The target was ribonuclease VapC from Propionibacteriales, and VapC proteins are best known as the toxin halves of bacterial toxin–antitoxin pairs. The binder was a nanobody of 113 residues, numbered here sequentially along the chain. Every structure and every binding effect described below was computed, not measured, and any of them may be mistaken.

Target sequence: MIVADCSVVVDALVGTDADLVGESLDDRLAAPTLIDFEVVSAVRGLALGGHISEHRARDLLRDFDQLPITRWGSAHDLRVRAFDLRHTVTAYDAAYVVLAESLDCPLVTRDRRLAKAARTLVDVIVV

Starting design: EVQLVESGGGVVQPGGSLRLSCVASRISVSDTIMAWYRQTPGNQRDWLATIFISGSTFYADSVKGRFTVSRDNAKNTVYLQMNSLRPEDTALYYCRDYAKNYWGQGTLVTVSS

In silico complex, binder last:
């Protein structure tokens, strides 16, 4: 079990260097439900910016739909824990950190700033 | 029910090439993430390559540069082109519908002198 953030998932959808996610397709990826619209937001930005076609954007969303990600909703205790991290990470980043903490599993990210902030709290894998 | 049928395995000399085929039925390979694995007796299956709906491809380090995954949507077929084959590539090769966890029966590749 690993918690993957939007940066890792989007890279797996569009990039060529997703060895960890590729190998982890059998490993049960976890994410907060927030990831669903973070991925939509990322794909929207790529399309509106002219970096991908509408056709490719729709294919990326279909690929995302087929990734074996277990979604976790937030509970009051997780939301309170995320608020407690307010001096370290944003609330949206905290959603991933507190999920990884609660599942006792690594957080995987491409965001070096998030990795630096989170590694005092959870195991972090930078890809 | 989805059926995946691998073919193209056989005996080949070191340094040789083979192309494996995976013909799908009851799904469209253009609408699903497809992957190739291999297995030797007594070992777990090793991931080799994946092709996404978008066409993005990913490879395990052990085969990167030697193997190429592709598909032909009109034939509803996924391919694994294997070049520069080595004796350690000897295995039973499977294709997989990743989202629904359907597997083929496998095709045997033997690399020997």
């Amino acid at each position: 079990m690993i918690v993957a953030d939007c940066s890792v998932v989007v890279d797996a959808l569009v990039g060529t260097d997703a060895d960890l996610v590729g190998e982890s397709l059998d490993d049960r990826l976890a994410a907060p439900t927030l990831i669903d619209f973070e991925v939509v937001s990322a794909v929207r930005g790529l399309a509106l910016g002219g970096h991908i076609s509408e056709h490719r954007a729709r294919d990326l969303l279909r690929d995302f739909d087929q990734l074996p990600i277990t979604r976790w909703g937030s509970a009051h205790d997780l939301r309170v824990r995320a608020f407690d991290l307010r001096h370290t990470v944003t609330a949206y980043d905290a959603a991933y950190v507190v999920l990884a903490e609660s599942l006792d599993c690594p957080l995987v990210t491409r965001d070096r700033r998030l990795a630096k902030a989170a590694r005092t709290l959870v195991d972090v894998i930078v890809v | 029910e989805v059926q995946l049928v691998e073919s193209g395995g056989g005996v080949v000399q070191p340094g040789g090439s083979l192309r494996l085929s995976c013909v799908a039925s009851r799904i469209s390979v253009s609408d699903t993430i497809m992957a190739w694995y291999r297995q030797t007796p007594g070992n777990q299956r090793d991931w080799l390559a994946t092709i996404f709906i978008s066409g993005s491809t990913f490879y395990a380090d052990s085969v990167k540069g030697r193997f190429t995954v592709s598909r032909d949507n009109a034939k509803n077929t996924v391919y694994l082109q294997m070049n520069s084959l080595r004796p350690e590539d000897t295995a039973l090769y499977y294709c997989r519908d990743y989202a629904k966890n359907y597997w083929g029966q496998g095709t045997l590749v033997t690399v020997s002198s």

In the starting model, the nanobody sat across two target helices and the loops beside them. From CDR1, Asp31 formed a salt bridge with the target's Arg62, and Ile33 packed against target Asp63 and Gln66. From CDR2, Phe52 lay on target Leu13 and Asp63, Ile53 on Asp59, Arg62 and Asp63, and Phe58 on Gly15 and Ala18. From CDR3, Arg96 paired with target Asp26, while Tyr98 packed on Leu25 and Pro68. Each mutant below was built on the running best at that point.

The first mutant combined T32S in CDR1 with F52I in CDR2. Thr32 had only grazed target Gln66, whereas Phe52 had packed on target Leu13 and Asp63. Together the changes were predicted to boost affinity for the target, and both were carried forward. Ser32 still grazed Gln66, and Ile52 covered the same two residues as Phe52. Binder Arg96 switched its salt bridge from target Asp26 to Asp27. These contacts did not clearly explain the gain.

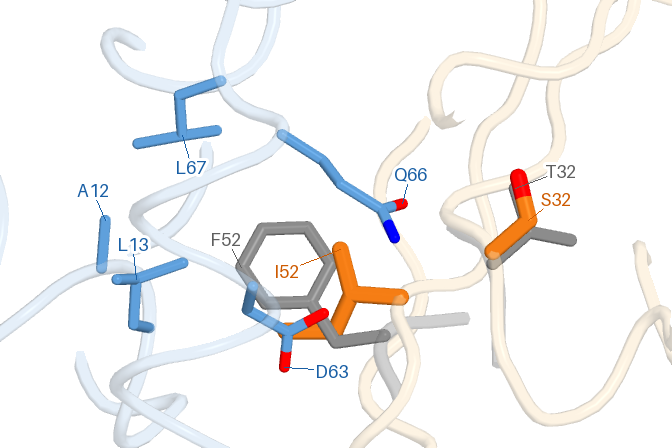
Close-up of T32S and F52I near target Leu13, Asp63 and Gln66, with the old side chains gray, the new ones orange and the target's residues blue. Dashes in these pictures mark polar contacts in a single prediction; some don't hold up in repeat predictions, and the text doesn't count them.

The second mutant carried S54A and T57L, both in CDR2. The side chain of Ser54 had hydrogen-bonded to target Arg56 and Asp63, and its backbone also bonded to Asp63; Thr57 had made no steady contact. The binder with both changes was expected to bind the target more avidly than the running best, so both were kept. Ala54 retained the backbone hydrogen bond and packed on target Asp59 and Leu60, while Leu57 still touched nothing steadily. A small nonpolar side chain may simply have fitted this surface well, although the pair was never separated.

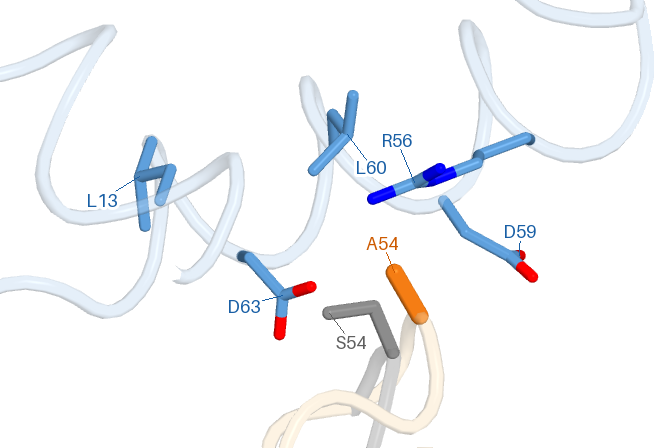
Close-up of S54A near target Arg56, Asp59, Leu60 and Asp63.

The third mutant joined S32I to I52F, the latter restoring the original phenylalanine. Ser32 had skimmed target Gln66, and Ile52 had packed on target Leu13 and Asp63. Predicted target affinity versus the running best was lower, so neither change was kept. Ile32 still only skimmed Gln66, and Phe52 added target Leu67 to its contacts. More contact thus came with weaker predicted binding, which the model's contacts left unexplained.

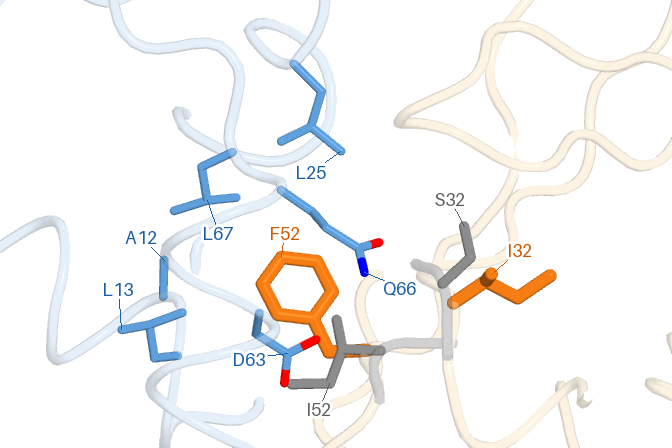
Close-up of S32I and I52F near target Leu13, Asp63, Gln66 and Leu67.

The fourth mutant paired I52F with F58L. Ile52 had packed on target Leu13 and Asp63, and Phe58 on target Ala12, Gly15, Ala18 and Val21. With both changes, affinity for the target was predicted to increase, and both entered the running best. Phe52 held the same two residues, while Leu58 made only light contact with Ala12, Thr16, Ala18 and Gly22. Binder Lys64 gained a salt bridge with target Asp17, an opposite-charge contact that may have helped.

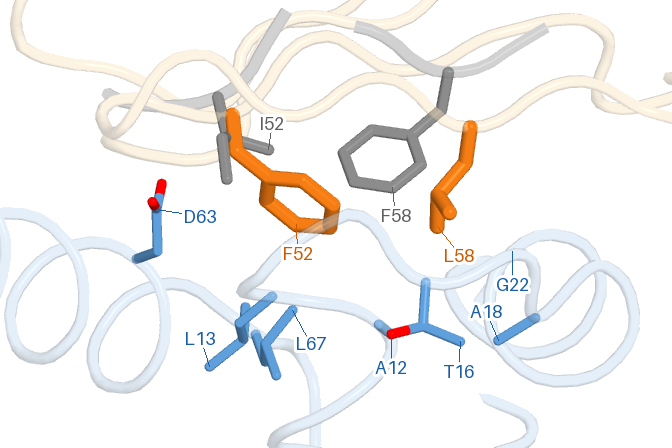
Close-up of I52F and F58L near target Ala12, Leu13, Ala18 and Asp63.

The fifth mutant brought together I33R and S56I. Ile33 had packed on target Asp63 and Gln66 and given a backbone hydrogen bond to Gln66. The side chain of Ser56 had hydrogen-bonded to the backbone of target Leu13 and Gly15 and packed on Val14. Relative to the running best, the pair was judged likely to be strongly detrimental to binding the target, and it was dropped. The new side chains could not be placed reliably. Long, charged arginine was probably a poor substitute for compact, greasy isoleucine.

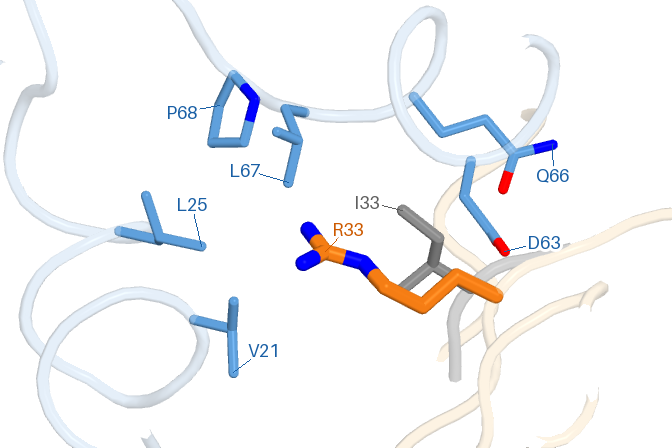
Close-up of I33R near target Leu25, Asp63, Gln66 and Leu67.

The sixth mutant held L58H and A99T. Leu58 had rested lightly on target Ala12, Thr16, Ala18 and Gly22, and Ala99 in CDR3 had brushed target Gln66. Predicted affinity decreased sharply relative to the running best, and the changes were discarded. His58 nonetheless hydrogen-bonded to the backbone of target Ala12, Asp17 and Ala18 and packed more widely, and Thr99 packed on Gln66. Binder Lys64 lost its salt bridge with target Asp19, but the contacts as a whole did not account for so large a drop.

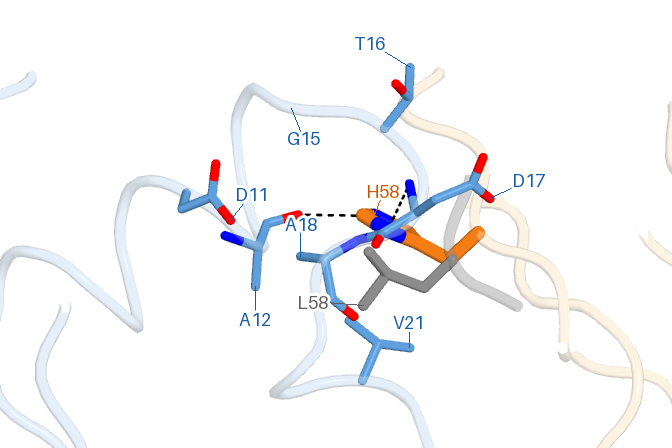
Close-up of L58H near target Ala12, Asp17, Ala18 and Val21.

The seventh mutant changed two CDR1 neighbors, S32T and I33T. Ser32 had scarcely met target Gln66, while Ile33 had packed on Asp63 and Gln66 and bonded to Gln66 through its backbone. The mutations were predicted to compromise affinity for the target severely, and the running best stood. Thr32 made no steady contact and Thr33 only a weak one with Gln66. The whole binder shifted, and Asp31 lost its salt bridge with target Arg62. Threonine, smaller and more polar than isoleucine, was probably too weak an anchor at position 33.

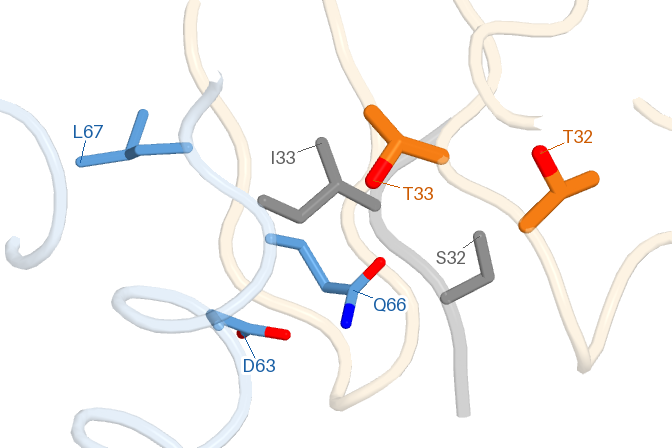
Close-up of S32T and I33T near target Asp63, Gln66 and Leu67.

The eighth mutant introduced two tryptophans, S32W and Y98W. Ser32 had lightly touched target Gln66, and Tyr98 had packed on target Leu25 and Pro68. The binder with both was expected to bind the target less avidly than the running best, and neither change was retained. Trp32 packed on Gln66, and Trp98 covered Leu25, Leu67 and Pro68. Contact had grown, so its extent was not the explanation; the bulk of two large rings may have carried a cost.

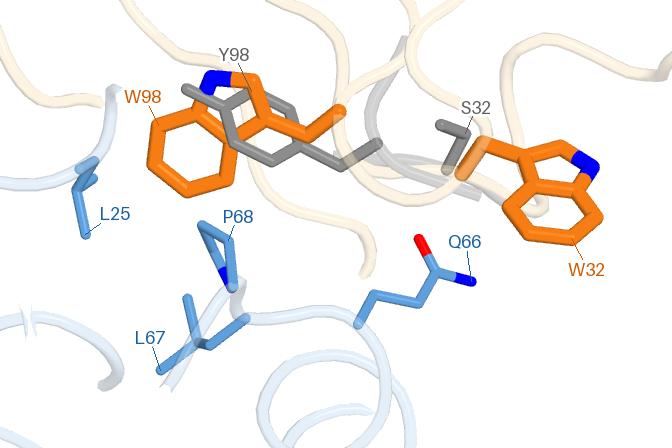
Close-up of S32W and Y98W near target Leu25, Gln66, Leu67 and Pro68.

The ninth mutant combined D31G with I53T. Asp31 had held target Arg62 in a salt bridge and given a backbone hydrogen bond to Gln66. Ile53 had packed on target Asp59, Arg62 and Asp63, with a backbone hydrogen bond to Asp63. Predicted target affinity versus the running best was much lower, so the changes were rejected. Gly31 kept only the backbone bond. Thr53 hydrogen-bonded to Asp63 and to the backbone of Asp59, but packed on Asp63 alone. Loss of the charge pair with Arg62 probably contributed.

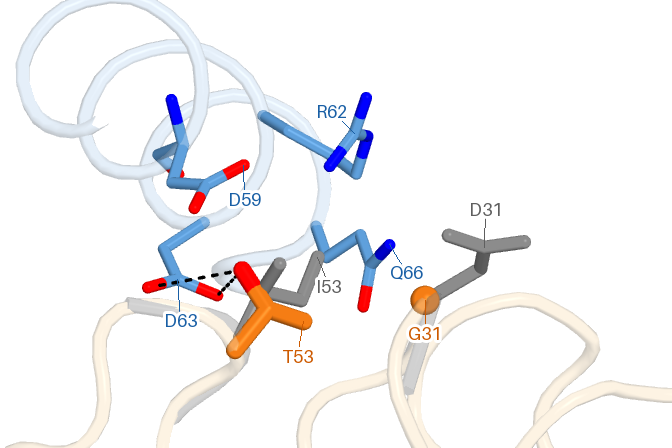
Close-up of D31G and I53T near target Asp59, Arg62, Asp63 and Gln66.

The tenth mutant carried S32T and S56A. Ser32 had made slight contact with target Gln66, while the side chain of Ser56 had hydrogen-bonded to the backbone of target Leu13 and Gly15 and packed on Val14. Affinity for the target was predicted to stay about level, and the running best was left unchanged. Thr32 hydrogen-bonded to Gln66; Ala56 lost the serine's hydrogen bonds but still packed on Val14. The new polar contact may have offset the lost ones.

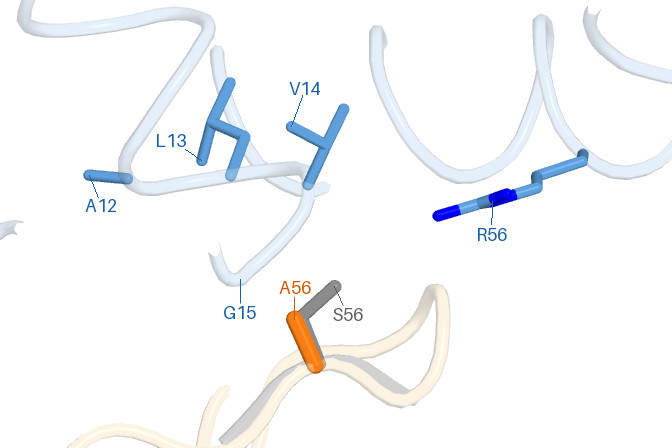
Close-up of S56A near target Leu13, Val14 and Gly15.

The eleventh mutant joined F52T to L58E in CDR2. Phe52 had packed on target Leu13 and Asp63, and Leu58 had lain lightly against Ala12, Thr16, Ala18 and Gly22. The pair was rated likely to be highly detrimental to binding the target relative to the running best, and was not adopted. No trustworthy arrangement emerged for the new residues. Threonine offered less greasy surface than phenylalanine, and glutamate brought negative charge towards an acidic part of the target; either could have hurt.

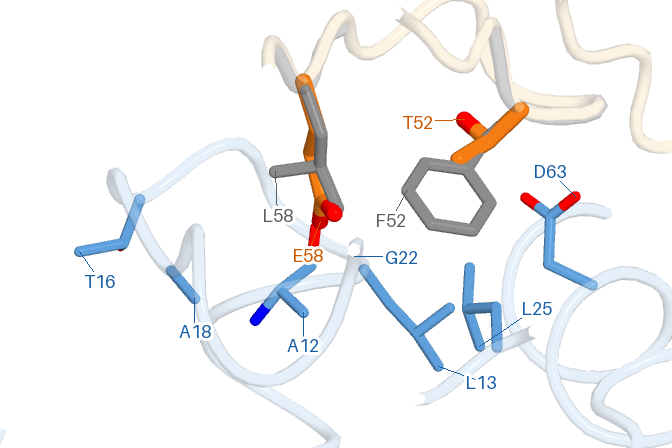
Close-up of F52T and L58E, laid onto the earlier design's pose, near target Ala12, Leu13, Ala18 and Asp63.

The twelfth mutant contained I33L and Y98R. Ile33 had packed on target Asp63 and Gln66 and bonded to Gln66 through its backbone; Tyr98 had packed on target Leu25 and Pro68. Predicted affinity was greatly decreased relative to the running best, and both changes were set aside. Leu33 kept the backbone bond and the Gln66 packing but lost Asp63. Arg98 kept Pro68 but lost Leu25. Swapping an aromatic ring for a charged chain beside greasy Leu25 was a plausible cause.

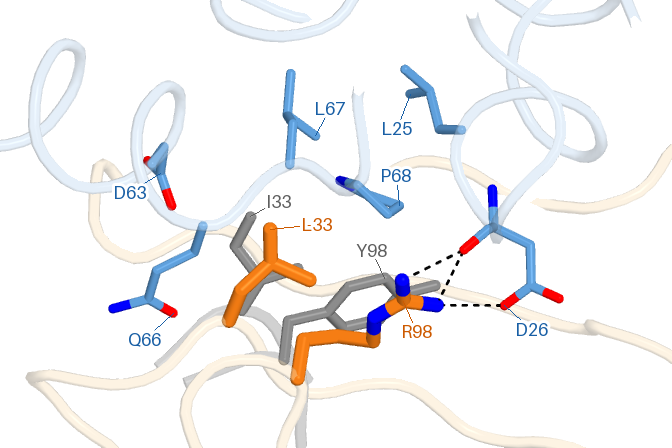
Close-up of I33L and Y98R near target Leu25, Asp63, Gln66 and Pro68.

The thirteenth mutant combined D31S and F52G. Asp31 had paired with target Arg62 and bonded to Gln66 through its backbone, and Phe52 had packed on target Leu13 and Asp63. The mutations were predicted to compromise affinity for the target heavily, and the running best was unaltered. The model could not settle the new contacts. Serine has no charge to offer Arg62 and glycine no side chain to cover Leu13, so both losses may have mattered.

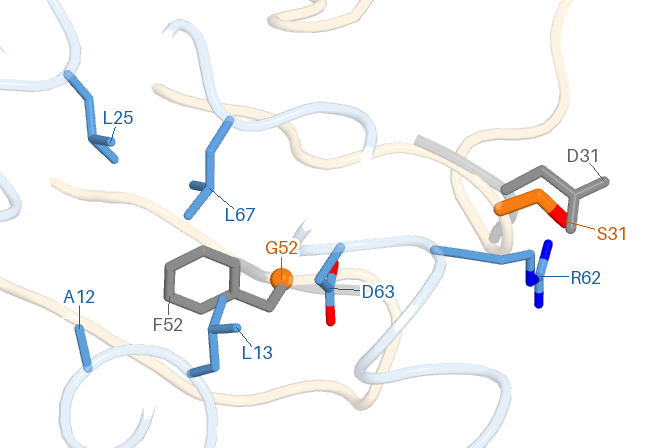
Close-up of D31S and F52G, laid onto the earlier design's pose, near target Leu13, Arg62 and Asp63.

The fourteenth mutant held L58D and R96V. Leu58 had lightly touched target Ala12, Thr16, Ala18 and Gly22, and Arg96 had formed a salt bridge with target Asp26. The binder with these changes was expected to bind the target far less avidly than the running best, and they were abandoned. Its pose was too uncertain to read. Asp58 would have sat near target Asp17 and Asp19, and Val96 could not pair with Asp26, so charge was the likely problem.

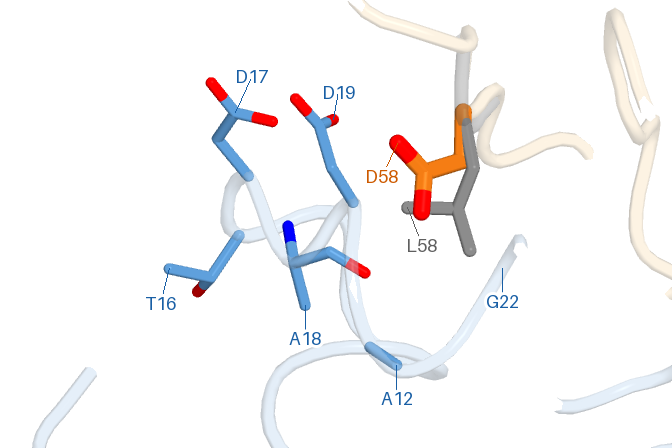
Close-up of L58D, laid onto the earlier design's pose, near target Ala12, Asp17, Ala18 and Asp19.

The fifteenth mutant paired I33Q with I53D. Ile33 had packed on target Asp63 and Gln66, and Ile53 on Asp59, Arg62 and Asp63; both also gave backbone hydrogen bonds, to Gln66 and Asp63 respectively. Predicted target affinity versus the running best was far lower, so neither change survived. The contacts were again unresolved. Both replacements exchanged greasy side chains for polar ones, and Asp53 probably met repulsion from target Asp59 and Asp63.

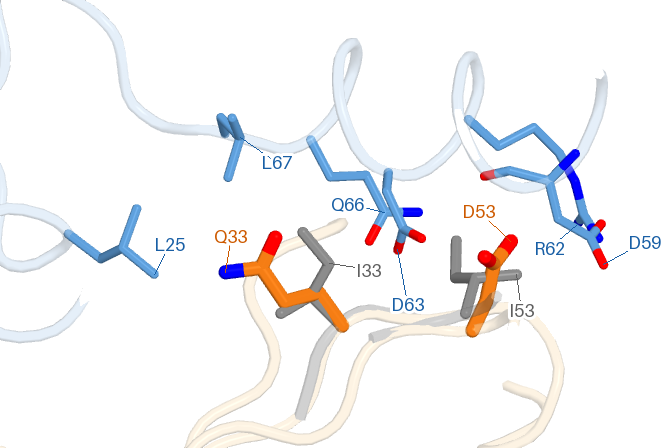
Close-up of I33Q and I53D, laid onto the earlier design's pose, near target Asp59, Arg62, Asp63 and Gln66.

The sixteenth mutant brought in F52R and R96L. Phe52 had packed on target Leu13 and Asp63, and Arg96 had paired with target Asp26. With both changes, affinity for the target was predicted to fall steeply, and the running best was kept. No dependable contacts could be assigned. Leucine could not replace arginine's charge opposite Asp26, which probably contributed.

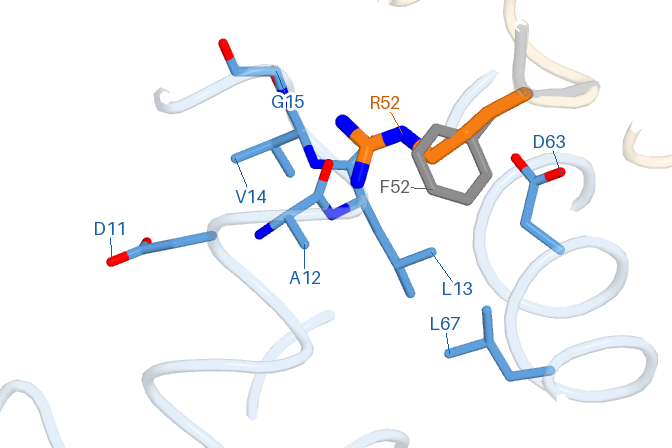
Close-up of F52R, laid onto the earlier design's pose, near target Ala12, Leu13 and Asp63.

The seventeenth mutant combined I33L and F52W. Ile33 had packed on target Asp63 and Gln66 with a backbone bond to Gln66, and Phe52 had packed on target Leu13 and Asp63. Relative to the running best, the pair was considered likely to be detrimental to binding the target, and it was turned down. Leu33 kept only the backbone bond. Trp52 hydrogen-bonded to the backbone of Ala12 and packed on Ala12, Leu13, Asp63 and Leu67. The weaker packing of Leu33 may have outweighed what tryptophan gained.

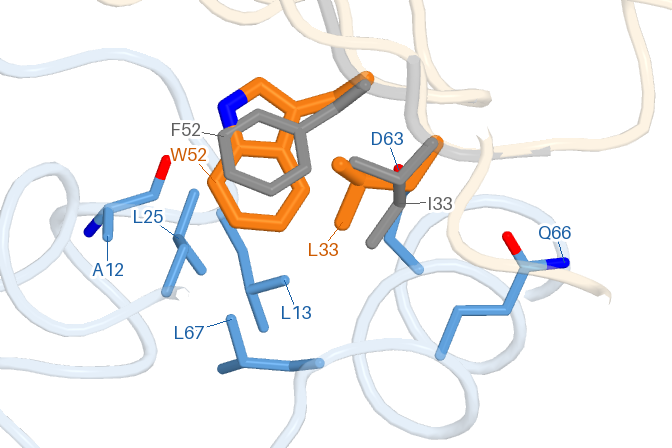
Close-up of I33L and F52W near target Ala12, Leu13, Asp63 and Gln66.

The eighteenth mutant contained D31Y and R96N. Asp31 had formed a salt bridge with target Arg62 and a backbone hydrogen bond to Gln66; Arg96 had formed one with target Asp26. Predicted affinity was strongly decreased relative to the running best, and the changes were refused. Tyr31 packed on Arg62 and kept the backbone bond, but Asn96 made no steady contact. Lys64 also lost its salt bridge with target Asp17. The loss of opposite-charge pairs was the likeliest reason.

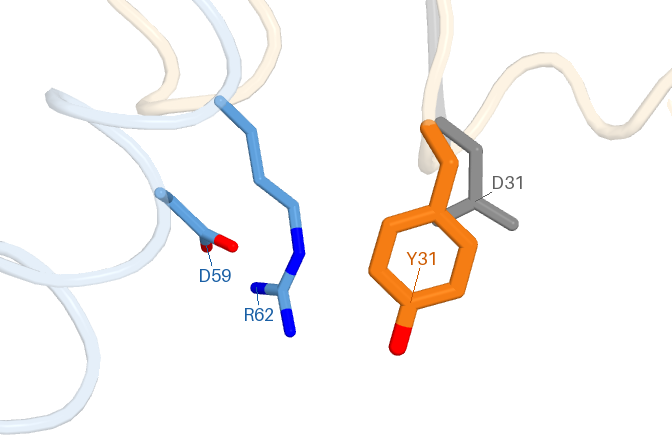
Close-up of D31Y near target Asp59 and Arg62.

The overall best was therefore the fourth mutant, predicted to bind far better than the starting design. It differed from the start by T32S, S54A, T57L and F58L; position 52 had returned to phenylalanine.

Final design: EVQLVESGGGVVQPGGSLRLSCVASRISVSDSIMAWYRQTPGNQRDWLATIFIAGSLLYADSVKGRFTVSRDNAKNTVYLQMNSLRPEDTALYYCRDYAKNYWGQGTLVTVSS

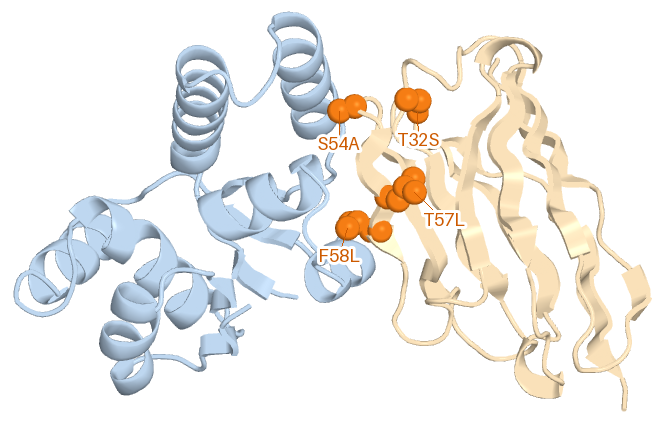
The whole final complex, with the target pale blue, the binder pale orange and the side chains that differ from the start shown as orange spheres.

Taken together, the predictions favored a binder that met this target with a greasy center and charged edges. At position 33, isoleucine was the best choice seen: arginine, glutamine, threonine and leucine all appeared in weaker mutants, though always beside another change. Position 52 called for a sizable nonpolar side chain over target Leu13 and Asp63. Phenylalanine and isoleucine both served, and their order was unclear, while threonine, glycine and arginine came with large losses. Isoleucine suited position 53, where aspartate would face target Asp59 and Asp63. Alanine at 54 and leucine at 58 arrived in improved mutants, but neither was tested alone. Acidic residues at 58 looked especially risky near target Asp17 and Asp19.

At the edges, the predictions favored aspartate at 31 opposite target Arg62, arginine at 96 opposite Asp26, and lysine at 64 near Asp17 and Asp19. Every replacement tried at 31 or 96 accompanied a large predicted loss. Tyrosine at 98 suited target Leu25 and Pro68 better than arginine or, less markedly, tryptophan, again with partner changes present. Positions 32 and 56 seemed more forgiving, since threonine and alanine there together left predicted affinity about level. The main things to avoid were uncharged residues in the salt-bridge positions, polar or charged ones in the greasy center, and added negative charge near the target's aspartates. Extra contact alone was a poor guide, because several mutants gained it and were still predicted to bind less well.